Fitting a nanobody to a Stage 0 sporulation protein A homolog

The site on this Oscillospiraceae protein poses a mixed chemical problem. A helix and a neighbouring loop expose nonpolar side chains, which favor burial, among charged ones, which need water or an opposite charge. The binder, a nanobody, has to accommodate both. All structures and binding effects here are computed; none is measured.

Target sequence: MEILLVDDERLARACTQSMLEEILSGVEVRFHHASTAAQALEWLEDRGAPDLAIVDYKMPKCSGLELVERAGPCCPGTVWVLLSGYDLADERSRIEAAGVRFTLSKPAGVEEFSTVVSHIWGNGGAMP

Starting binder: QVQLVETGGGLVQAGGSLRLSCAASGNISSIKVYGWFRQAPGKQRELVAAILDNGNIVYADSVKGRFTISRDNTKGSVYLQMNSLKPEDTAVYYCAALSDIYNYDEFDYWGRGTQVTVSS

A model of the two together, with the target as the first chain:
Amino acid sequence: MEILLVDDERLARACTQSMLEEILSGVEVRFHHASTAAQALEWLEDRGAPDLAIVDYKMPKCSGLELVERAGPCCPGTVWVLLSGYDLADERSRIEAAGVRFTLSKPAGVEEFSTVVSHIWGNGGAMP
Amino acid sequence: QVQLVETGGGLVQAGGSLRLSCAASGNISSIKVYGWFRQAPGKQRELVAAILDNGNIVYADSVKGRFTISRDNTKGSVYLQMNSLKPEDTAVYYCAALSDIYNYDEFDYWGRGTQVTVSS
């Protein structure tokens, strides 16, 4: 399983990875980190689509929503999750059109990420 | 109910080294993240390094390759080895601890700080 974490805050990505490692205990998982949308796009070009991408909305120069809009068409099997500390009601139409599967309010914890994981694998996956 | 005490600060010449220690006491088994923060006069407090209970380590770009965070779970001690010090590293350094990684934006426990001064 390939998971991409995109957030300009390193501690945020480390904490998200720690929570996902707990939830996905016993599953072989590879985590990939990007601090900017540009780094994420470069990784996607070199390595192909992840199974799951957790993307922070607020990032310098290129938002997480802009990242998903640009990358989504090339990653049809990727589950896109958008994290935000802001109310995204004004962006709802763009979020749906971009193919974002989940939006989570920051701070997001084990319960929120467990729900995301269960939807990915709940229809026939190994995870409960 | 966690107490943190920093030691090891002081005055050092540019290019020199210091090792900061943080002694943690109380209910330290609940701690998920230890962090070192610093605050220079007139600036916002910033993360320098953090170590998670799973062993993952985070550094600020400005200190990567020069500073090393470590911990001794037996003693409840957290360390910051600071090498190749620069005048811009001058700040009060704080040890901090977090019991719930969900709240990583707001550490629960803070030490009083130790002054590090790097002269040219």

Numbering is sequential along each chain and follows no antibody scheme. Initially, the binder's CDR2 and CDR3 loops lie against the target helix around Leu11 and Cys15, while binder Tyr102 rests on the target's Pro107–Gly109 loop. Every mutation is in the binder, and each variant is made from and compared with the best design so far, called the reference.

1. Might Leu52→Pro, Val58→Ile and Tyr102→Phe make this a weaker binder? Prediction: yes, much weaker. The variant cannot be placed reliably on the target. In the reference, CDR2's Leu52 lies against target Ala14 and Cys15, and Val58 against target Arg10 and Leu11. Proline may distort CDR2, but the other changes, including the lost hydroxyl at 102, could contribute.

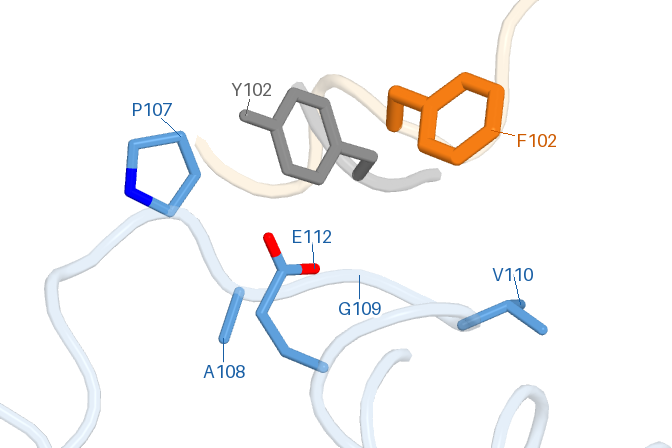
Tyr102→Phe, overlaid on the reference pose near target Pro107, Ala108 and Gly109, with the old side chain gray, the new one orange and target residues blue. Dashes in these pictures mark polar contacts in a single prediction; the text counts only contacts that most of the models share.

2. Would ordering Val33→Thr, Leu52→Phe and Asn103→Ser give a better binder? Prediction: no, a far worse one. No dependable pose emerges. Val33 in CDR1 and Asn103 in CDR3 only graze target Leu11 and Pro107, respectively. Leu52 has the most contact to lose, making its bulkier replacement a plausible but unproven cause.

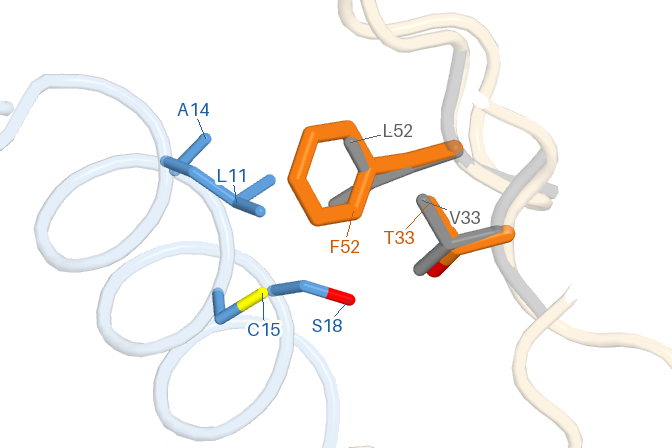
Leu52→Phe and Val33→Thr, overlaid on the reference pose near target Leu11, Ala14, Cys15 and Ser18.

3. Do Ile101→Tyr, Asn103→Tyr and Asp105→Glu, all in CDR3, impair binding? Prediction: no, they improve it. Tyr101 keeps isoleucine's contacts with target Cys15 and Met19 and adds Ser18. Glu105 remains near target Glu9, but the longer acid forms a salt bridge with target Lys106. Tyr103 makes no lasting contact. Elsewhere, binder Tyr102 gains a hydrogen bond to the target's Pro107 backbone, and Leu52 leaves target Cys15. Broader packing and charge pairing probably both help. This becomes the reference.

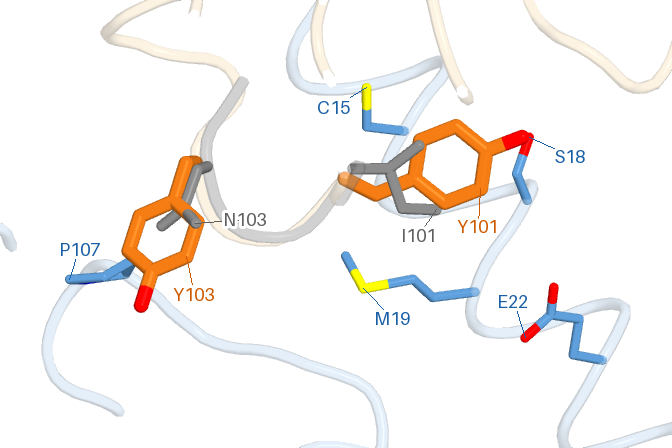
Ile101→Tyr and Asn103→Tyr, with target Cys15, Ser18, Met19 and Pro107.

4. Are Asn56→Asp, Ser99→Leu and Tyr102→Ala worth making? Prediction: probably, yes; a large gain in binding is expected. Ala102 gives up tyrosine's hydrogen bond and packing on the target loop, while binder Tyr103 settles onto target Pro107. The small residue may let its neighbour seat better. Asp56 in CDR2 sits near the like charge of target Glu21, and position 99 in CDR3 still has no stable contact, so the contacts explain the gain only partly. All three mutations carry forward.

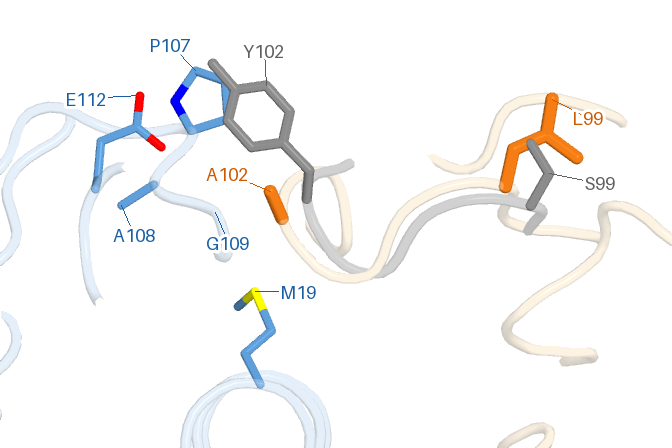
Tyr102→Ala and Ser99→Leu, with target Met19, Pro107, Ala108 and Gly109.

5. Could Val58→Glu, Ala102→Leu and Tyr103→Phe weaken the interaction? Prediction: yes, probably by a lot. No credible complex is found. The variant puts a charge where valine lies against target Arg10, adds bulk beside the target loop and removes the hydroxyl from the ring on target Pro107. Their effects cannot be separated.

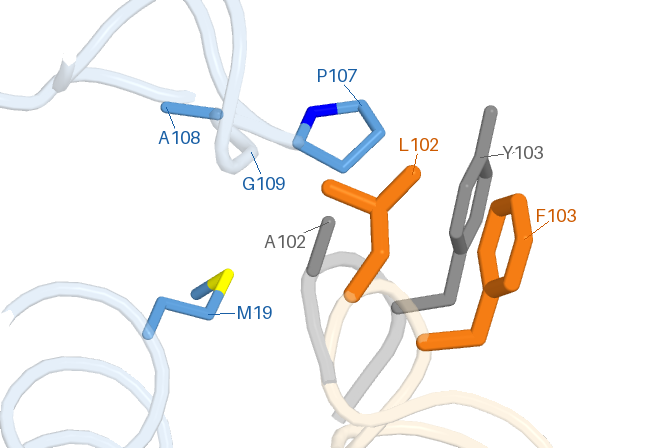
Ala102→Leu and Tyr103→Phe, with target Met19, Pro107, Ala108 and Gly109.

6. Do Tyr59→Phe, Tyr103→Phe and Glu105→Leu weaken binding? Prediction: yes, they do. Both phenylalanines keep the tyrosines' contacts: 59 in CDR2 brushes target Arg10, and 103 rests on target Pro107, now joined by Ala102. Leucine, however, cannot pair with target Lys106. The lost salt bridge is the likeliest cost, even with the repulsion from target Glu9 gone.

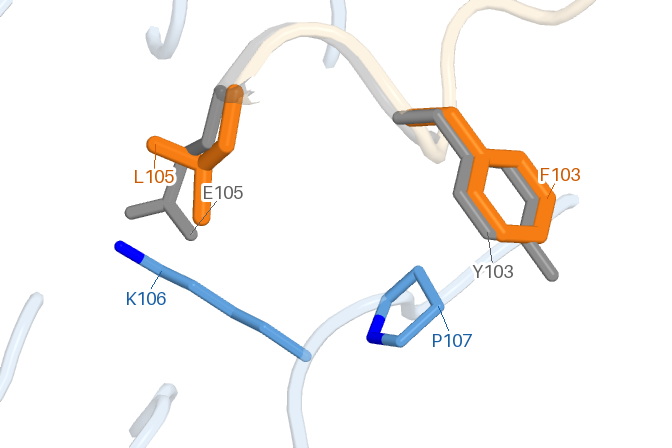
Tyr103→Phe and Glu105→Leu, with target Lys106 and Pro107.

7. Might Leu99→Arg, Tyr101→Leu and Ala102→Tyr leave the binder weaker? Prediction: yes, far weaker. Arg99 finds no partner, Leu101 touches the same helix residues as tyrosine, and Tyr102 presses on target Pro107. Yet binder Asn54 loses its hydrogen bond to target Ser18, and Glu105 its bridge to target Lys106, suggesting a shift in how the binder sits.

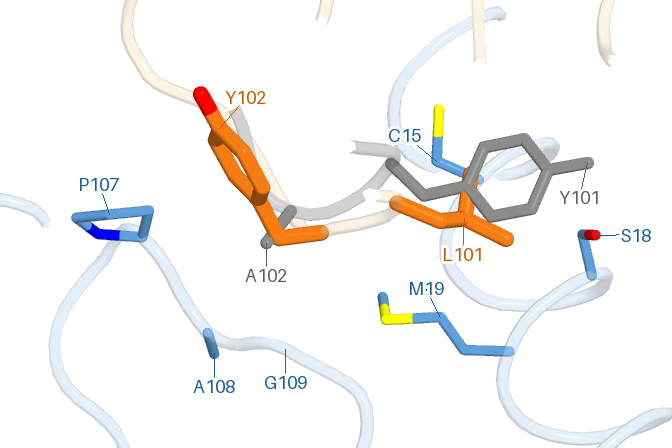
Tyr101→Leu and Ala102→Tyr, with target Cys15, Ser18, Met19 and Pro107.

8. Would Asp56→Lys, Val58→Thr and Tyr103→Ile give a better binder? Prediction: no, a worse one. Lys56 turns repulsion from target Glu21 into a salt bridge and touches target Gln17, while Thr58 keeps the contact with target Arg10. But Ile103 moves from target Pro107 to Leu11 and Cys15, and binder Tyr104 loses Cys15. The CDR3 rearrangement may outweigh the new charge pair.

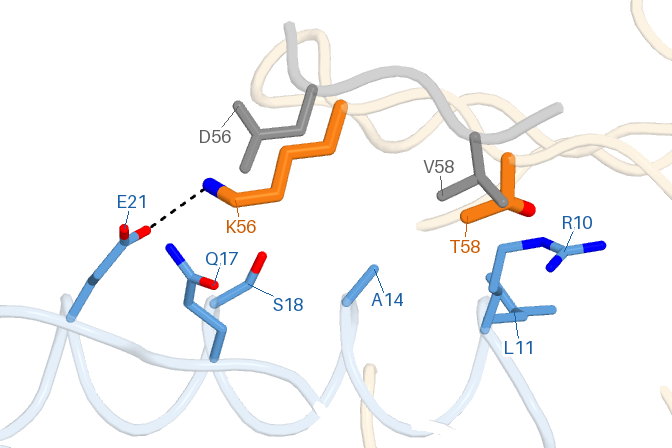
Asp56→Lys and Val58→Thr, with target Arg10, Gln17 and Glu21.

9. Do Tyr101→Ser, Ala102→Tyr and Glu105→Asp impair binding? Prediction: yes, severely. Serine hardly reaches the helix surface that Tyr101 covers, and the shorter Asp105 loses target Lys106. Tyr102 spreads across target Cys15, Met19 and Ala108–Val110 and hydrogen-bonds to the Met19 backbone, apparently without making up for those losses.

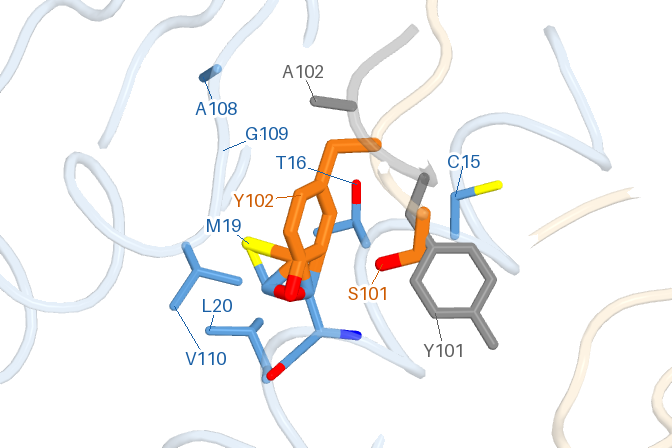
Ala102→Tyr and Tyr101→Ser, with target Cys15, Met19, Ala108 and Val110.

10. Is it worth trying Ile31→Val, Asp53→Asn and Glu106→Asn? Prediction: probably, yes; binding should rise. These positions, one in each CDR, make no persistent target contact before or after. However, binder Asn54 gains a hydrogen bond to target Glu21, and binder Glu105 is no longer close to target Glu9. Removing two negative charges may ease the approach to these acids, though that explanation is indirect. This is the new reference.

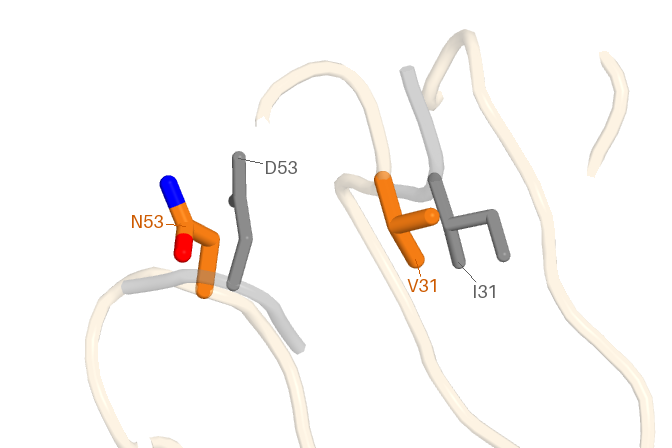
Ile31→Val and Asp53→Asn, with no target residue near enough to draw.

11. Could Tyr101→Leu, Ala102→Tyr and Tyr103→Phe weaken the interaction? Prediction: yes, greatly. Leu101 keeps the helix contacts, but Tyr102 occupies the target loop and Phe103 loses target Pro107. As in variant 7, which shares the first two mutations, binder Asn54 and Glu105 lose their bonds to target Ser18 and Lys106. The repetition implicates that pair of mutations.

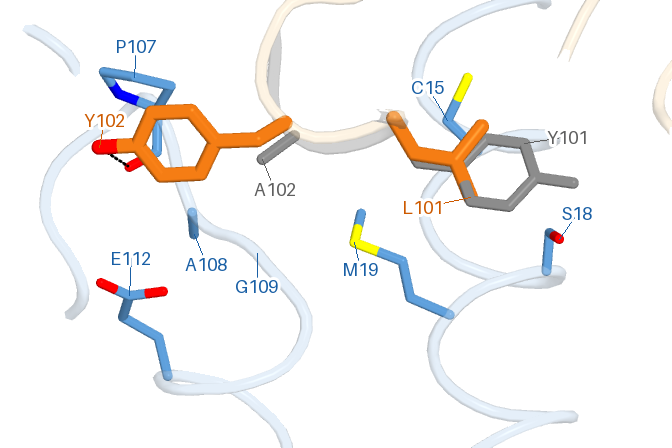
Tyr101→Leu and Ala102→Tyr, with target Cys15, Met19 and Pro107–Gly109.

12. Do Leu52→Phe, Tyr101→Leu and Tyr104→Ile weaken binding? Prediction: yes, substantially. Phe52 extends beyond target Ala14 to Leu11, Cys15 and Ser18. Meanwhile, Leu101 loses target Ser18, and Ile104 keeps target Leu11 and Cys15 but loses Ala12. Branched side chains seem to cover this helix less well than the two CDR3 rings.

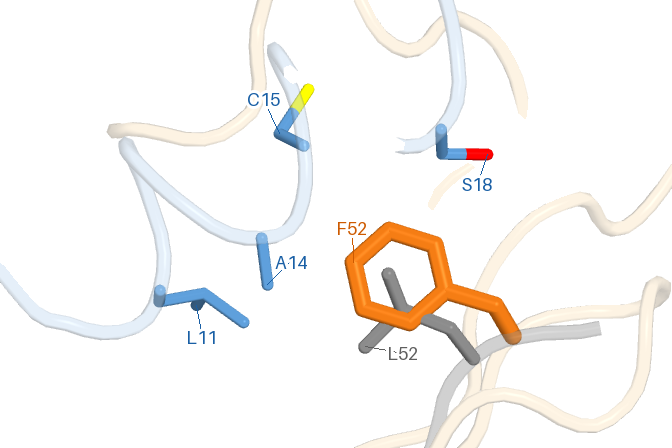
Leu52→Phe, with target Leu11, Ala14, Cys15 and Ser18.

13. Might Tyr59→Gly, Tyr101→Ile and Phe107→Thr make a weaker binder? Prediction: yes, a much weaker one. The variant has no trustworthy pose. It removes rings from beside target Arg10, from the Cys15–Met19 patch and from Leu11. Lost nonpolar cover, perhaps with a backbone loosened by glycine, is a reasonable explanation.

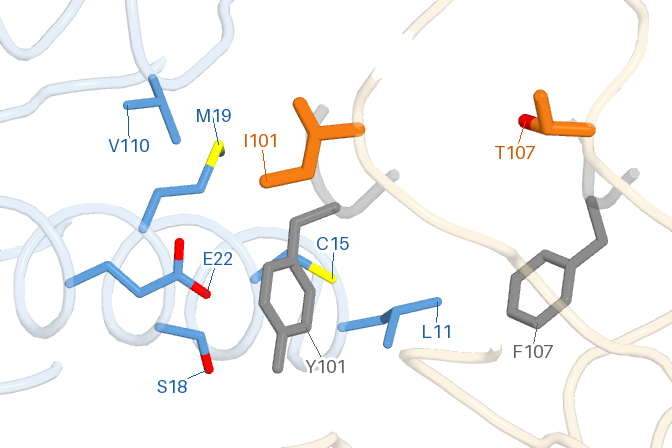
Tyr101→Ile and Phe107→Thr, overlaid on the reference pose near target Leu11, Cys15 and Met19.

14. Would ordering Leu52→Val, Tyr101→Trp and Ala102→Ser yield a better binder? Prediction: no, a far worse one. Trp101 keeps tyrosine's contacts, reaches target Val110 and hydrogen-bonds to target Glu22. However, Val52 only skims the helix and Ser102 only skims the loop. Binder Asn53 gains hydrogen bonds to target Ser18 and Glu22, while Asn54 loses target Ser18 and Tyr104 loses target Cys15. The new contacts may come at the expense of overall fit.

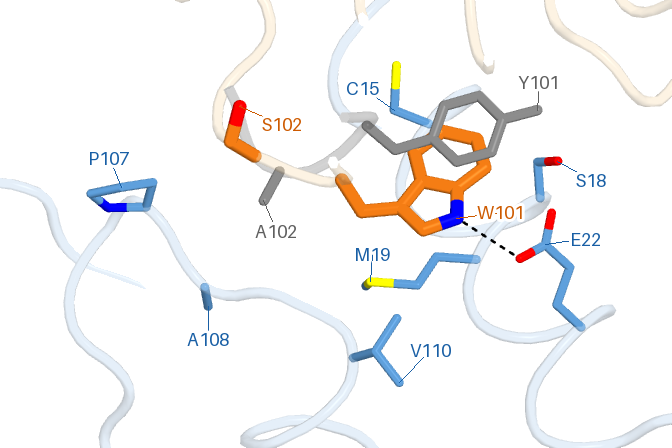
Tyr101→Trp and Ala102→Ser, with target Cys15, Met19, Glu22, Pro107 and Val110.

15. Do Ala50→Arg, Tyr103→Leu and Tyr104→Glu impair binding? Prediction: yes, sharply. No convincing pose remains. Ala50 in CDR2 lies just within reach of target Leu11, and Tyr104 covers target Leu11, Ala12 and Cys15, so both new charges would face nonpolar surface. Burying them is probably costly, and the ring on target Pro107 is gone too.

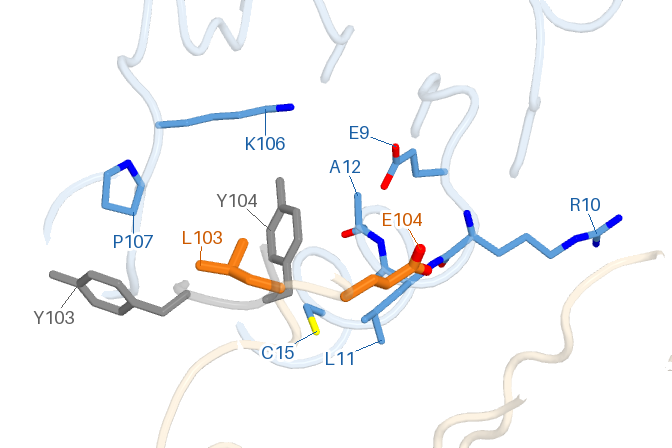
Tyr104→Glu and Tyr103→Leu, overlaid on the reference pose near target Leu11, Ala12, Cys15 and Pro107.

16. Are Asp56→Asn, Tyr101→Lys and Tyr104→Arg worthwhile? Prediction: probably not; binding should fall steeply. Asn56 removes a repulsion with target Glu21. Lys101 forms a salt bridge with target Glu22 and a hydrogen bond to Ser18, but leaves Cys15. Arg104 holds no contact, binder Tyr103 moves from target Pro107 to Leu11, and Glu105 loses target Lys106. The polar gains seem a poor exchange for aromatic packing.

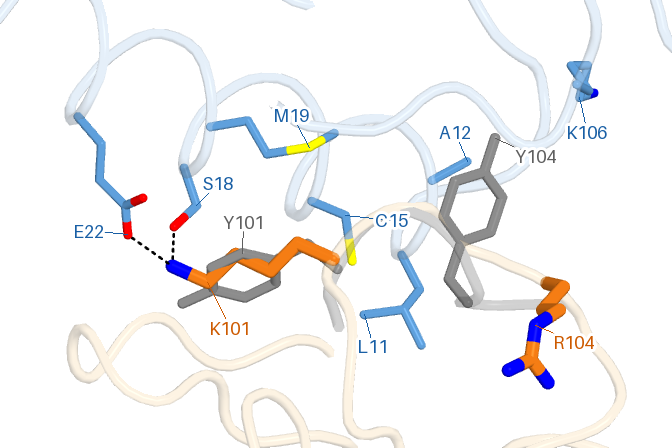
Tyr101→Lys and Tyr104→Arg, with target Leu11, Cys15, Ser18 and Glu22.

17. Could Leu52→Phe, Tyr103→Gln and Tyr104→Lys weaken the interaction? Prediction: yes, and by a wide margin. Phe52 broadens its helix contact, and Gln103 trades target Pro107 for hydrogen bonds to target Ala12, Thr16 and Ala108. Lys104 abandons the nonpolar patch, and binder Asn54 and Glu105 lose their bonds to target Ser18 and Lys106. Again, hydrogen bonds appear unable to replace the rings.

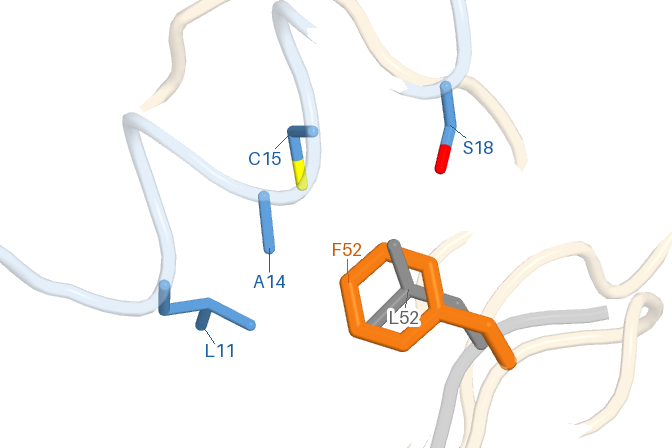
Leu52→Phe beside target Leu11, Ala14, Cys15 and Ser18.

18. Do Tyr101→Asp, Ala102→Pro and Tyr104→Asp weaken binding? Prediction: yes, drastically. The binder has no well-defined position on the target. Short acids replace the rings covering target Leu11, Ala12, Cys15 and Met19, and proline restricts the CDR3 backbone. Either change could plausibly disrupt the fit.

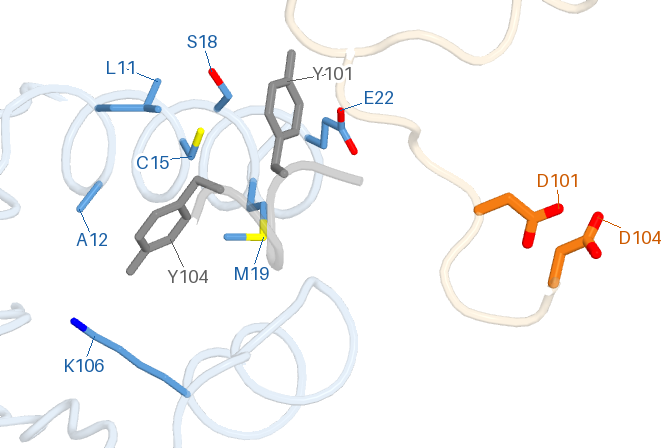
Tyr104→Asp and Tyr101→Asp, overlaid on the reference pose near target Leu11, Ala12, Cys15 and Met19.

Variant 10, which includes the mutations of variants 3 and 4, is best overall. It has a confidently modelled interface and is predicted to bind far better than the starting design.

Final binder: QVQLVETGGGLVQAGGSLRLSCAASGNISSVKVYGWFRQAPGKQRELVAAILNNGDIVYADSVKGRFTISRDNTKGSVYLQMNSLKPEDTAVYYCAALLDYAYYENFDYWGRGTQVTVSS

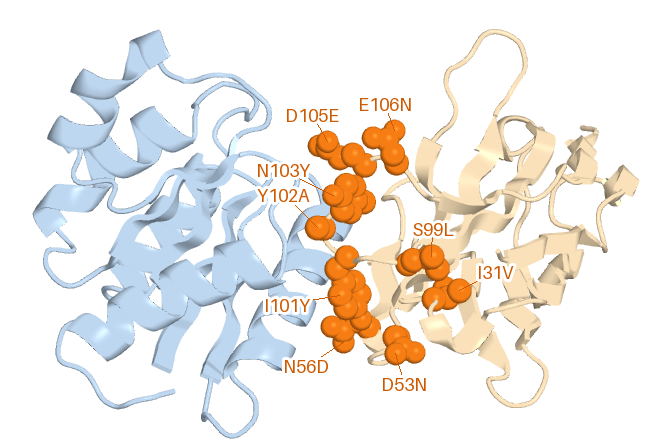
The whole final complex, with the target pale blue, the binder pale orange and side chains that differ from the start as orange spheres.

Because mutations always come in groups, the preference at any single position is an inference. The predictions favor aromatic cover on the target helix: binder Tyr101 on Cys15, Ser18 and Met19, and binder Tyr104 on Leu11, Ala12 and Cys15. They also favor a small alanine at 102, with Tyr103 on target Pro107. Binder Leu47, Val58 and Phe107 add nonpolar cover on target Leu11, and the medium-sized Leu52 fits against target Ala14.

Around this core, the favored design pairs binder Glu105 with target Lys106, binder Asp61 with target Arg10, and binder Lys32 with target Glu22, while binder Asn54 hydrogen-bonds to target Ser18 and Glu21. Neutral residues at binder positions 53 and 106 accompany a predicted gain. The predictions argue against putting charges on the nonpolar patch, resizing Leu52, restoring bulk at 102, shortening or neutralizing Glu105, and trading the CDR3 tyrosines for extra polar contacts.